# A nanobody against an ABM domain

The target was an ABM domain-containing protein from Sphingomonadales.

Target sequence: MQNLVFVRFFPKEGAFDRVKAILETMVENTRTEPGCLVYDLYEVKDPEGNGGVLGLVEQYRDDAALLAHREYQYYKDYRATIMDYLRAPIEVNLLNPIDVR

Starting nanobody: EVQLVESGGGLVQAGGSLRLSCAASGFTVSDYPMYWYRQAPGKEREWVAAINEDGKPSYADSVKGRFTISRDNSKNTVYLQMNSLKPEDTAVYYCNVQIWGLSAVELRYWGQGTQVTVSS

Backbone model:
Amino acid sequence: MQNLVFVRFFPKEGAFDRVKAILETMVENTRTEPGCLVYDLYEVKDPEGNGGVLGLVEQYRDDAALLAHREYQYYKDYRATIMDYLRAPIEVNLLNPIDVR
Amino acid sequence: EVQLVESGGGLVQAGGSLRLSCAASGFTVSDYPMYWYRQAPGKEREWVAAINEDGKPSYADSVKGRFTISRDNSKNTVYLQMNSLKPEDTAVYYCNVQIWGLSAVELRYWGQGTQVTVSS
């Protein structure tokens, strides 16, 4: 099983919907990629149930597919645009499987 | 081996200016987003500024208009120009990069930090 990528976005006050819209466009585009297995958008809630953070769960067939994903123009456009609406850097974590189905 | 070395911190009066440097080795600064963070005593580390691969800057609201991040690719160095300094800017400032290669592994690297103290 290839590694799962978990990504978090921290929108500025008042920017949640704008960040969501940018990421919804990325979902549509990325799911067309032949090497993309998973590209799913979530709101991330804290233990008290409060939201305001957006999350992506991503999985690619192999390393080449992940590198290809980063070469598409829409990927470059999203990276150039989205930081204007964030209060913190994009958090990217690579998840190694230990016990997954 | 990735290394980040911050310099340029010091004591300055409110309203003054400082320029921080982050000298990088083991990677090319224009290949990855580069970040400045800061941490005041008793507080969590907070993001200050970023510069993307294509040179586009972004800032935390608290420093926007006063701080400028820039990059000199020939020296493999990132800068933080801090103007109109306030006592609230007192912190240790850290340079940060997340590096990924062809293996798609992302690793986070931090410098040792440089102290900035703004007196009233």

Numbering runs sequentially along each chain and follows no antibody scheme. The site comprised a helical patch around target D63, L66, L67 and R70, another spanning R79 to D84, a loop carrying P89, and a strand bearing V92 and L94. The binder's CDR3 faced the first patch and the strand, CDR2 faced the second patch, and CDR1 and the framework met the loop.

Every structure and effect on binding described here was computed by prediction, and none was measured. Each step mutated the parent, meaning the best binder up to that point.

## CDR3 beside the first helical patch

Step 1 made G101->T, replacing a glycine with no steady target contact. The variant ranked higher and became the parent. T101 only grazed target D63 and L94, but neighbouring L102 left target L67, packed against L66 and formed a backbone hydrogen bond to D63. Threonine, being less flexible than glycine, may have helped by shaping the loop.

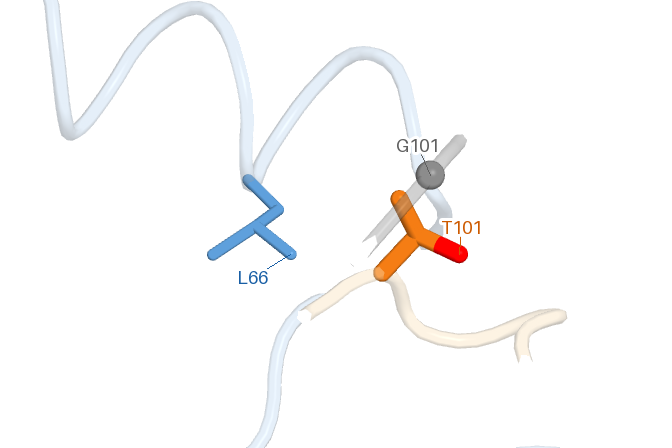
G101->T near target L66, with the old binder overlaid on the new pose; old side chains are gray, new ones orange and target residues blue. Each close-up shows one of several predicted models, with close polar atoms joined by dashes; the discussion ignores those that don't recur across predictions.

## CDR2 and the second helical patch

Step 2 combined S58->E + R108->Q. S58 had rested against target M83, and R108, in CDR3, had formed a salt bridge with target E91. The pair was predicted to weaken binding greatly. No reliable pose emerged, so the cause is uncertain, but removing a positive charge and adding a negative one near target D84 could both have been costly.

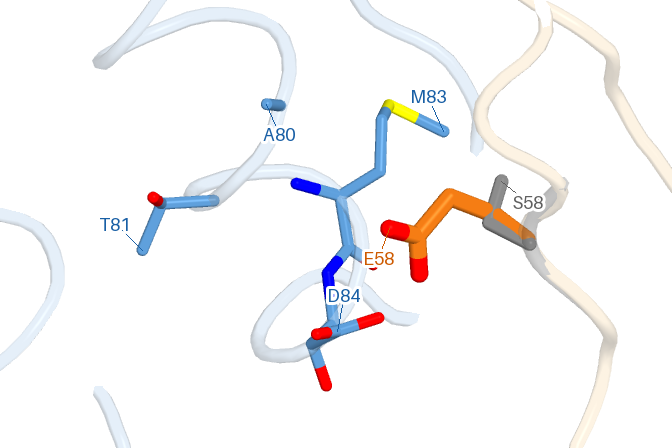
S58->E, overlaid on the parent's pose, with target A80, M83 and D84.

Step 3 tried K56->I + S58->L + S103->Y. K56 had a salt bridge to target D84 and both packed against A80 and hydrogen-bonded to its backbone. S58 touched target M83, and S103 hydrogen-bonded to target D63. This variant ranked far lower and could not be placed with confidence. Lost polar bonds or added bulk might explain it.

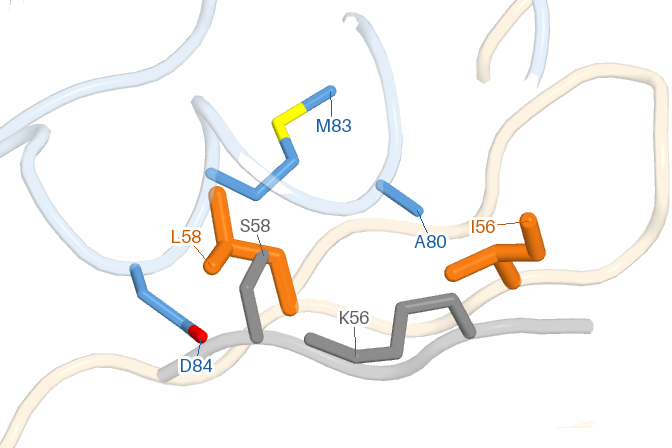
K56->I + S58->L with target A80, M83 and D84.

In step 4, N52->L + Q98->E replaced two residues that hydrogen-bonded to the target backbone, N52 at R79 and Q98 at V92. Together they were predicted to stabilize the complex greatly, and both were kept. L52 packed against target M83, while E98 merely brushed V92. Binder T101 and L107 gained packing on target D63 and V92, respectively, although several contacts disappeared, including binder E53's salt bridge to target R79. Leucine against methionine is a good hydrophobic match and a plausible source of the gain, but neither mutation was tested alone.

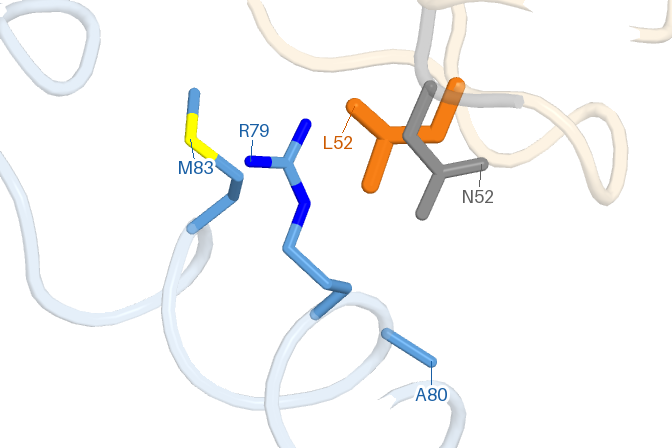
N52->L with target R79, A80 and M83.

## The CDR loops across both helical patches

Step 5 paired P33->D + I99->Y. P33, in CDR1, had barely reached target R79, and I99 had no steady partner. The ranking was essentially unchanged, so the parent stayed. D33 formed a salt bridge with target R79 and Y99 hydrogen-bonded to R70, but binder T101 and L107 lost their packing. The gains and losses may have cancelled.

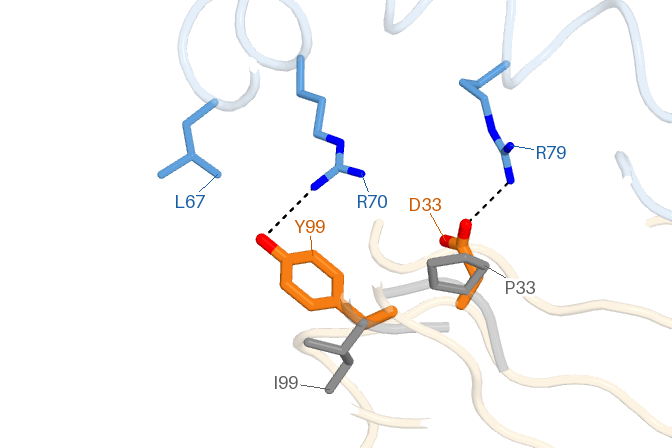
P33->D + I99->Y with target L67, R70 and R79.

Step 6 made D54->N + L102->G. D54 had only grazed target A80. L102, however, packed against target Y60, D62, D63 and L66, and its backbone hydrogen-bonded to N3 and D63. Predicted binding weakened sharply. The pose shifted, with N54 still grazing target A80 and G102 barely meeting D63 and L67. Losing the leucine's packing with little in return was the likelier cause.

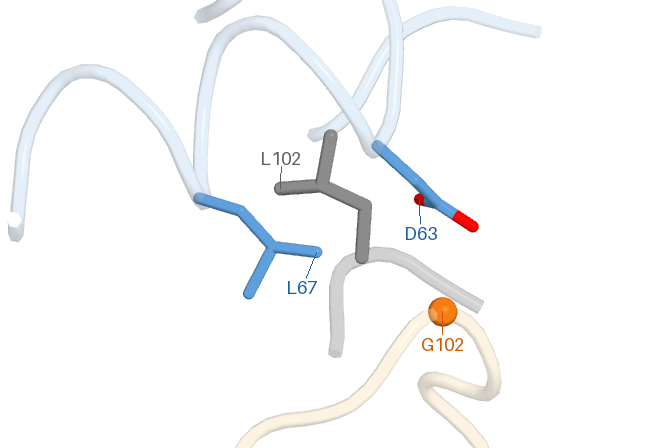
L102->G near target D63 and L67, with the old binder overlaid on the new pose.

Step 7 changed that same well-packed leucine alone, by L102->Y. The mutation was predicted to destabilize the complex severely. Y102 lay against target D63 and L67 without the backbone hydrogen bonds, and binder T101 lost its packing on D63. The aromatic ring probably did not fit the leucine's niche in this loop arrangement.

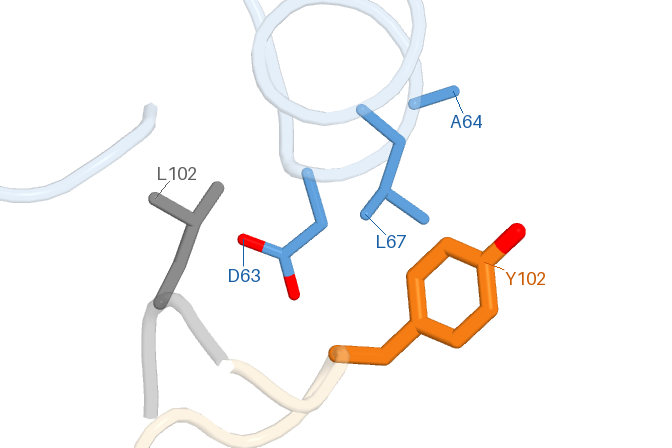
L102->Y near target D63, A64 and L67, with the old binder overlaid on the new pose.

Step 8 introduced E53->Y + K56->Q + A104->M. E53 by now had no steady contact, K56 still engaged target A80 and D84, and A104 lightly touched target L94. The result ranked far below the parent, with no trustworthy pose. As in step 3, the charge facing target D84 had been removed, though the two bulkier substitutions could also have been responsible.

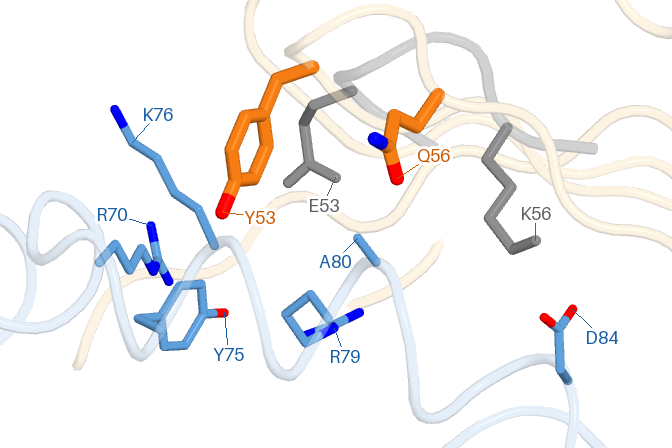
E53->Y + K56->Q with target R70, Y75, R79, A80 and D84.

In step 9, T101->G + L102->G removed the threonine lying against target D63 and the leucine nestled among target Y60, D62, D63 and L66. A large loss of binding was predicted. The pose was too uncertain to interpret, but consecutive glycines would be expected to offer little packing and loosen the loop.

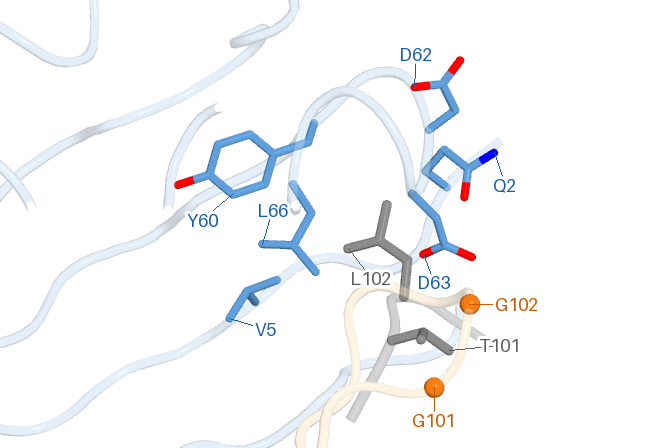
T101->G + L102->G, overlaid on the parent's pose, with target Y60, D62, D63 and L66.

Step 10 tested P33->D + D54->S, at residues that had only skimmed target R79 and A80, respectively. The pair was predicted to strengthen binding and was carried forward. D33 again formed a salt bridge with target R79, S54 had no steady contact, and binder K56 regained its hydrogen bond to the target A80 backbone. Unlike in step 5, the bridge came without losses in CDR3, which may explain the difference. Removing a negative charge at position 54 could also have helped.

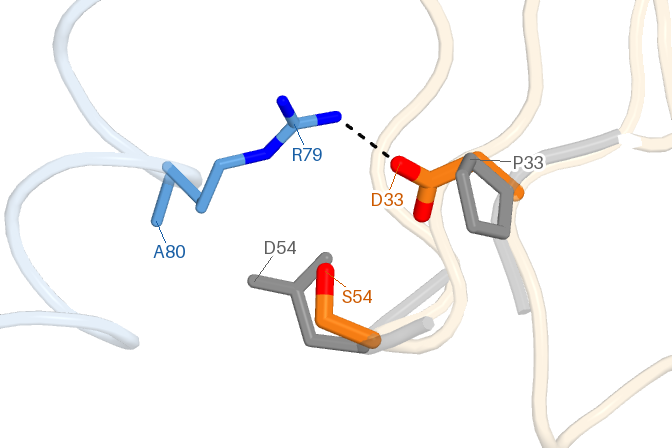
P33->D + D54->S with target R79 and A80.

## CDR3 between helix and strand

Step 11 made two conservative mutations, T101->S + L102->I. T101 had packed against target D63, and L102 still held its niche and backbone bonds to target N3 and D63. The variant ranked far lower. S101 hydrogen-bonded to target D63 and I102 kept the leucine's partners, so the contacts did not explain the drop.

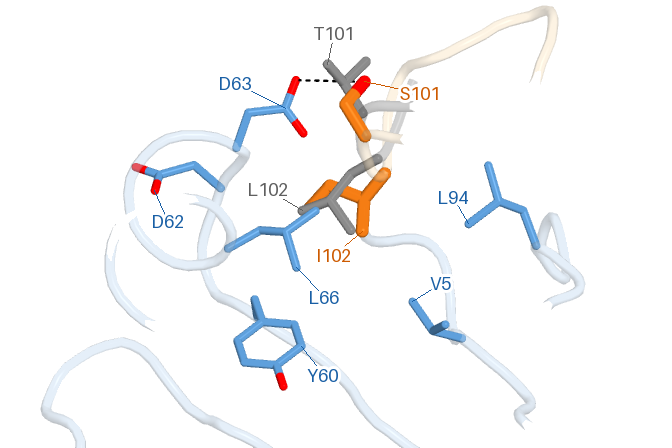
T101->S + L102->I with target Y60, D62, D63, L66 and L94.

Step 12 combined Y35->I + T101->V + L107->I. Y35 had packed against target P89, T101 against D63, and L107 against V92 and L94. These mutations were predicted to destabilize the complex greatly. I35 and V101 kept their partners, but I107 lost target V92 and binder L102 lost target Y60. Binder E98 and R108 gained contacts with target V92, apparently without compensating. Poorer shape matching is a possible reason, though no single mutation can be blamed.

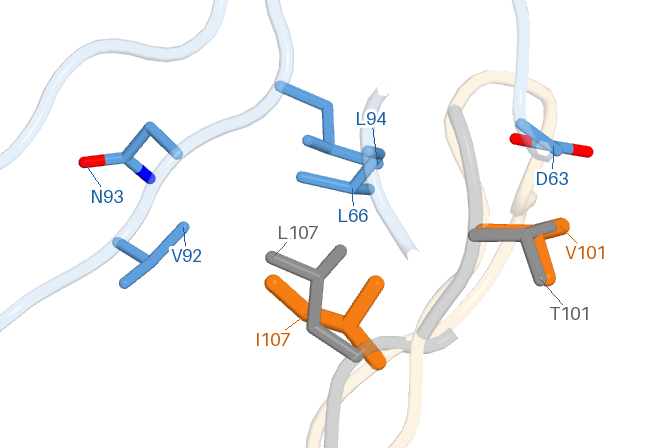
T101->V + L107->I with target D63, L66, V92 and L94.

Step 13, I99->Y + V105->I, altered two residues without steady target contacts. Predicted binding was weaker. The pose shifted, I105 reached target L94, and Y99 found no lasting partner. Meanwhile binder W100 lost target V5, T101 lost its packing on target D63, and L102 lost its backbone bond to target N3. The new packing seemingly did not repay the disturbance.

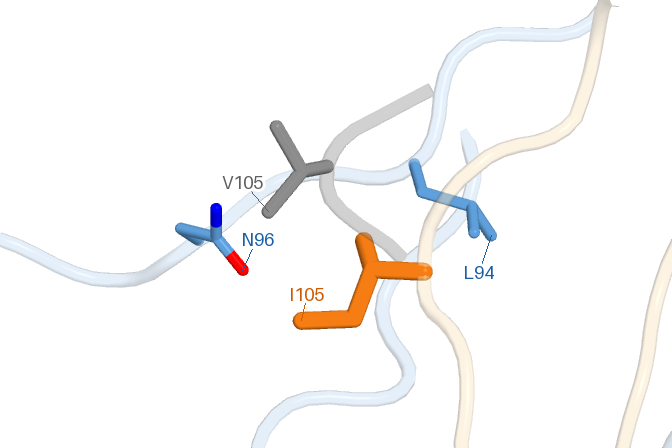
V105->I near target L94 and N96, with the old binder overlaid on the new pose.

Step 14 brought Y32->H + L102->R + E106->V. Neither Y32 nor E106 had a steady contact, whereas L102 packed against target Y60, D62, D63 and L66 and bonded through its backbone to N3 and D63. The variant ranked higher and became the parent.

The pose shifted, leaving R102 barely touching target D63 and L67, and H32 without a partner. V106 packed against target L94, A104 settled against D63, L66 and L67, and framework W47 reached target M83. Some packing by binder W100, T101 and L107 was lost. Leucine 102 was thus replaceable in this combination, perhaps because A104 covered part of its patch and V106 supplied a hydrophobic partner for the strand. The separate contributions remained unresolved.

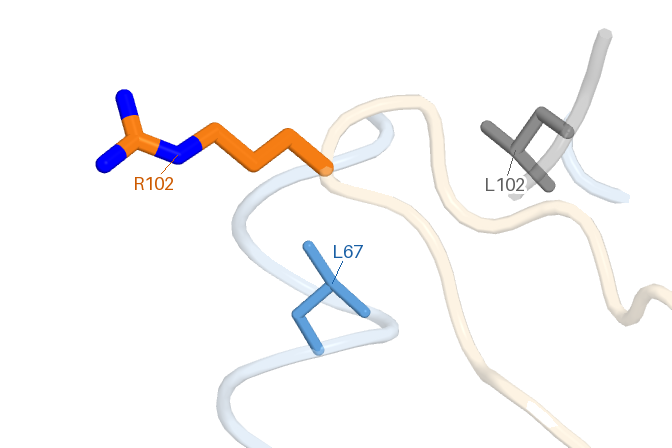
L102->R near target L67, with the old binder overlaid on the new pose.

Step 15 tried T101->V + A104->I. T101 now only grazed target L67, while A104 sat against target D63, L66 and L67. The complex was predicted to be much less stable. V101 had no steady contact, and I104 barely reached target D63 and L94. The branched isoleucine was probably too large for the alanine's place, although the valine may have contributed.

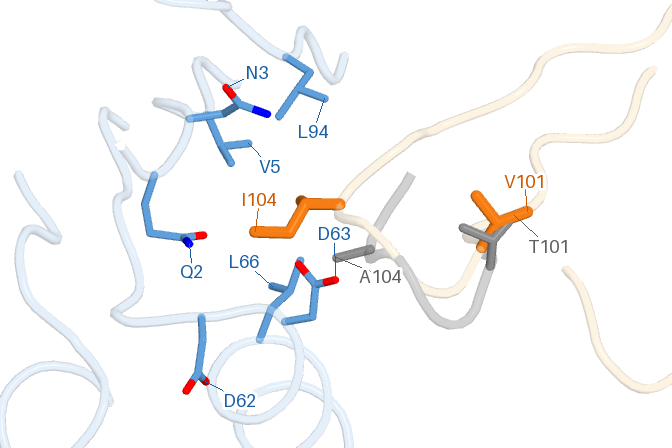
T101->V + A104->I with target N3, D63, L66 and L94.

## The target's loop, strand and N-terminus

In step 16, Y35->L + R108->Q replaced the tyrosine against target P89 and the arginine hydrogen-bonded to the target V92 backbone. The variant ranked below the parent. L35 still touched target P89, but Q108 had no steady contact and binder L52 lost packing on target R79. Glutamine may have been too short to reach the strand, and leucine may cover proline less well than an aromatic ring does.

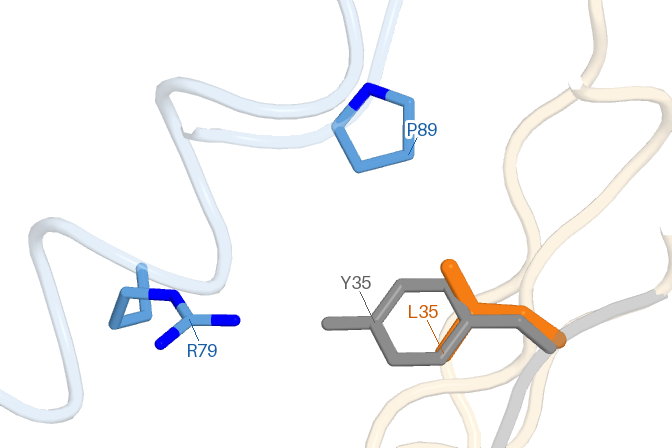
Y35->L with target R79 and P89.

Step 17 made W100->L + A104->R. W100 had spanned target L66, R70, V92 and L94, and A104 lay against target D63, L66 and L67. The pair was predicted to weaken binding substantially. L100 kept its other partners but lost target V92, while R104 left the helix to pack against target M1 and hydrogen-bond to N3. Both changes probably eroded the packing between helix and strand.

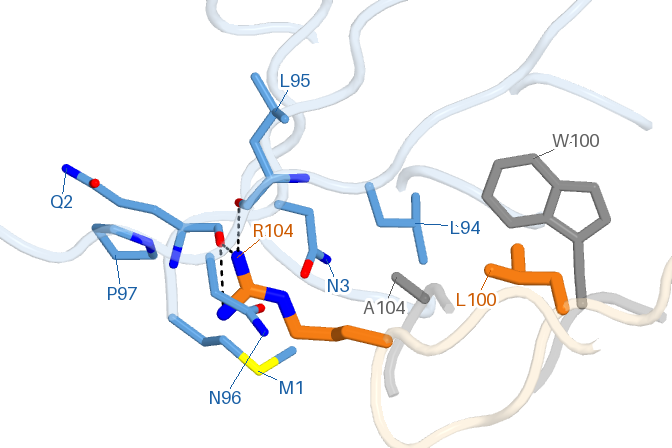
W100->L + A104->R near target M1, N3 and L94, with the old binder overlaid on the new pose.

## What this target favors

The best design came from step 14. It carried Y32->H + P33->D + N52->L + D54->S + Q98->E + G101->T + L102->R + E106->V, ranked far above the starting nanobody, and had a confidently predicted interface.

Final nanobody: EVQLVESGGGLVQAGGSLRLSCAASGFTVSDHDMYWYRQAPGKEREWVAAILESGKPSYADSVKGRFTISRDNSKNTVYLQMNSLKPEDTAVYYCNVEIWTRSAVVLRYWGQGTQVTVSS

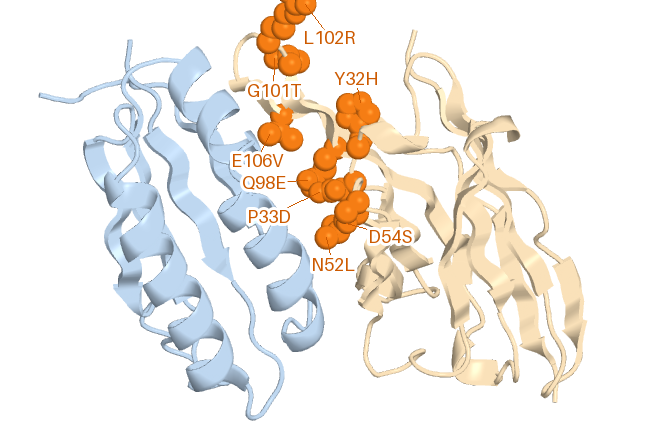
The whole final complex, with the target pale blue, the binder pale orange and side chains that differ from the start as orange spheres.

The predictions favor hydrophobic packing flanked by matched charges, though most evidence came from combined mutations. Around the second helical patch, they favor binder leucine 52 against target M83, aspartate 33 facing R79, lysine 56 facing D84, and a small residue at 58. The target's P89 loop was covered by aromatic binder Y35 and W47, while framework D61 paired with target K12.

In CDR3, the predictions favor tryptophan 100 spanning helix and strand, threonine 101, a small alanine at 104 against the helix, valine 106 on target L94, and arginine 108 reaching the V92 backbone. Position 102 depended on context, with leucine preferred until arginine arrived with other mutations and a shifted pose.

The changes to avoid are those that recurred in lower-ranked variants: enlarging positions 58 or 104, removing the positive charge at 56 or 108, replacing T101, putting glycine at 102, and exchanging Y35 for an aliphatic residue.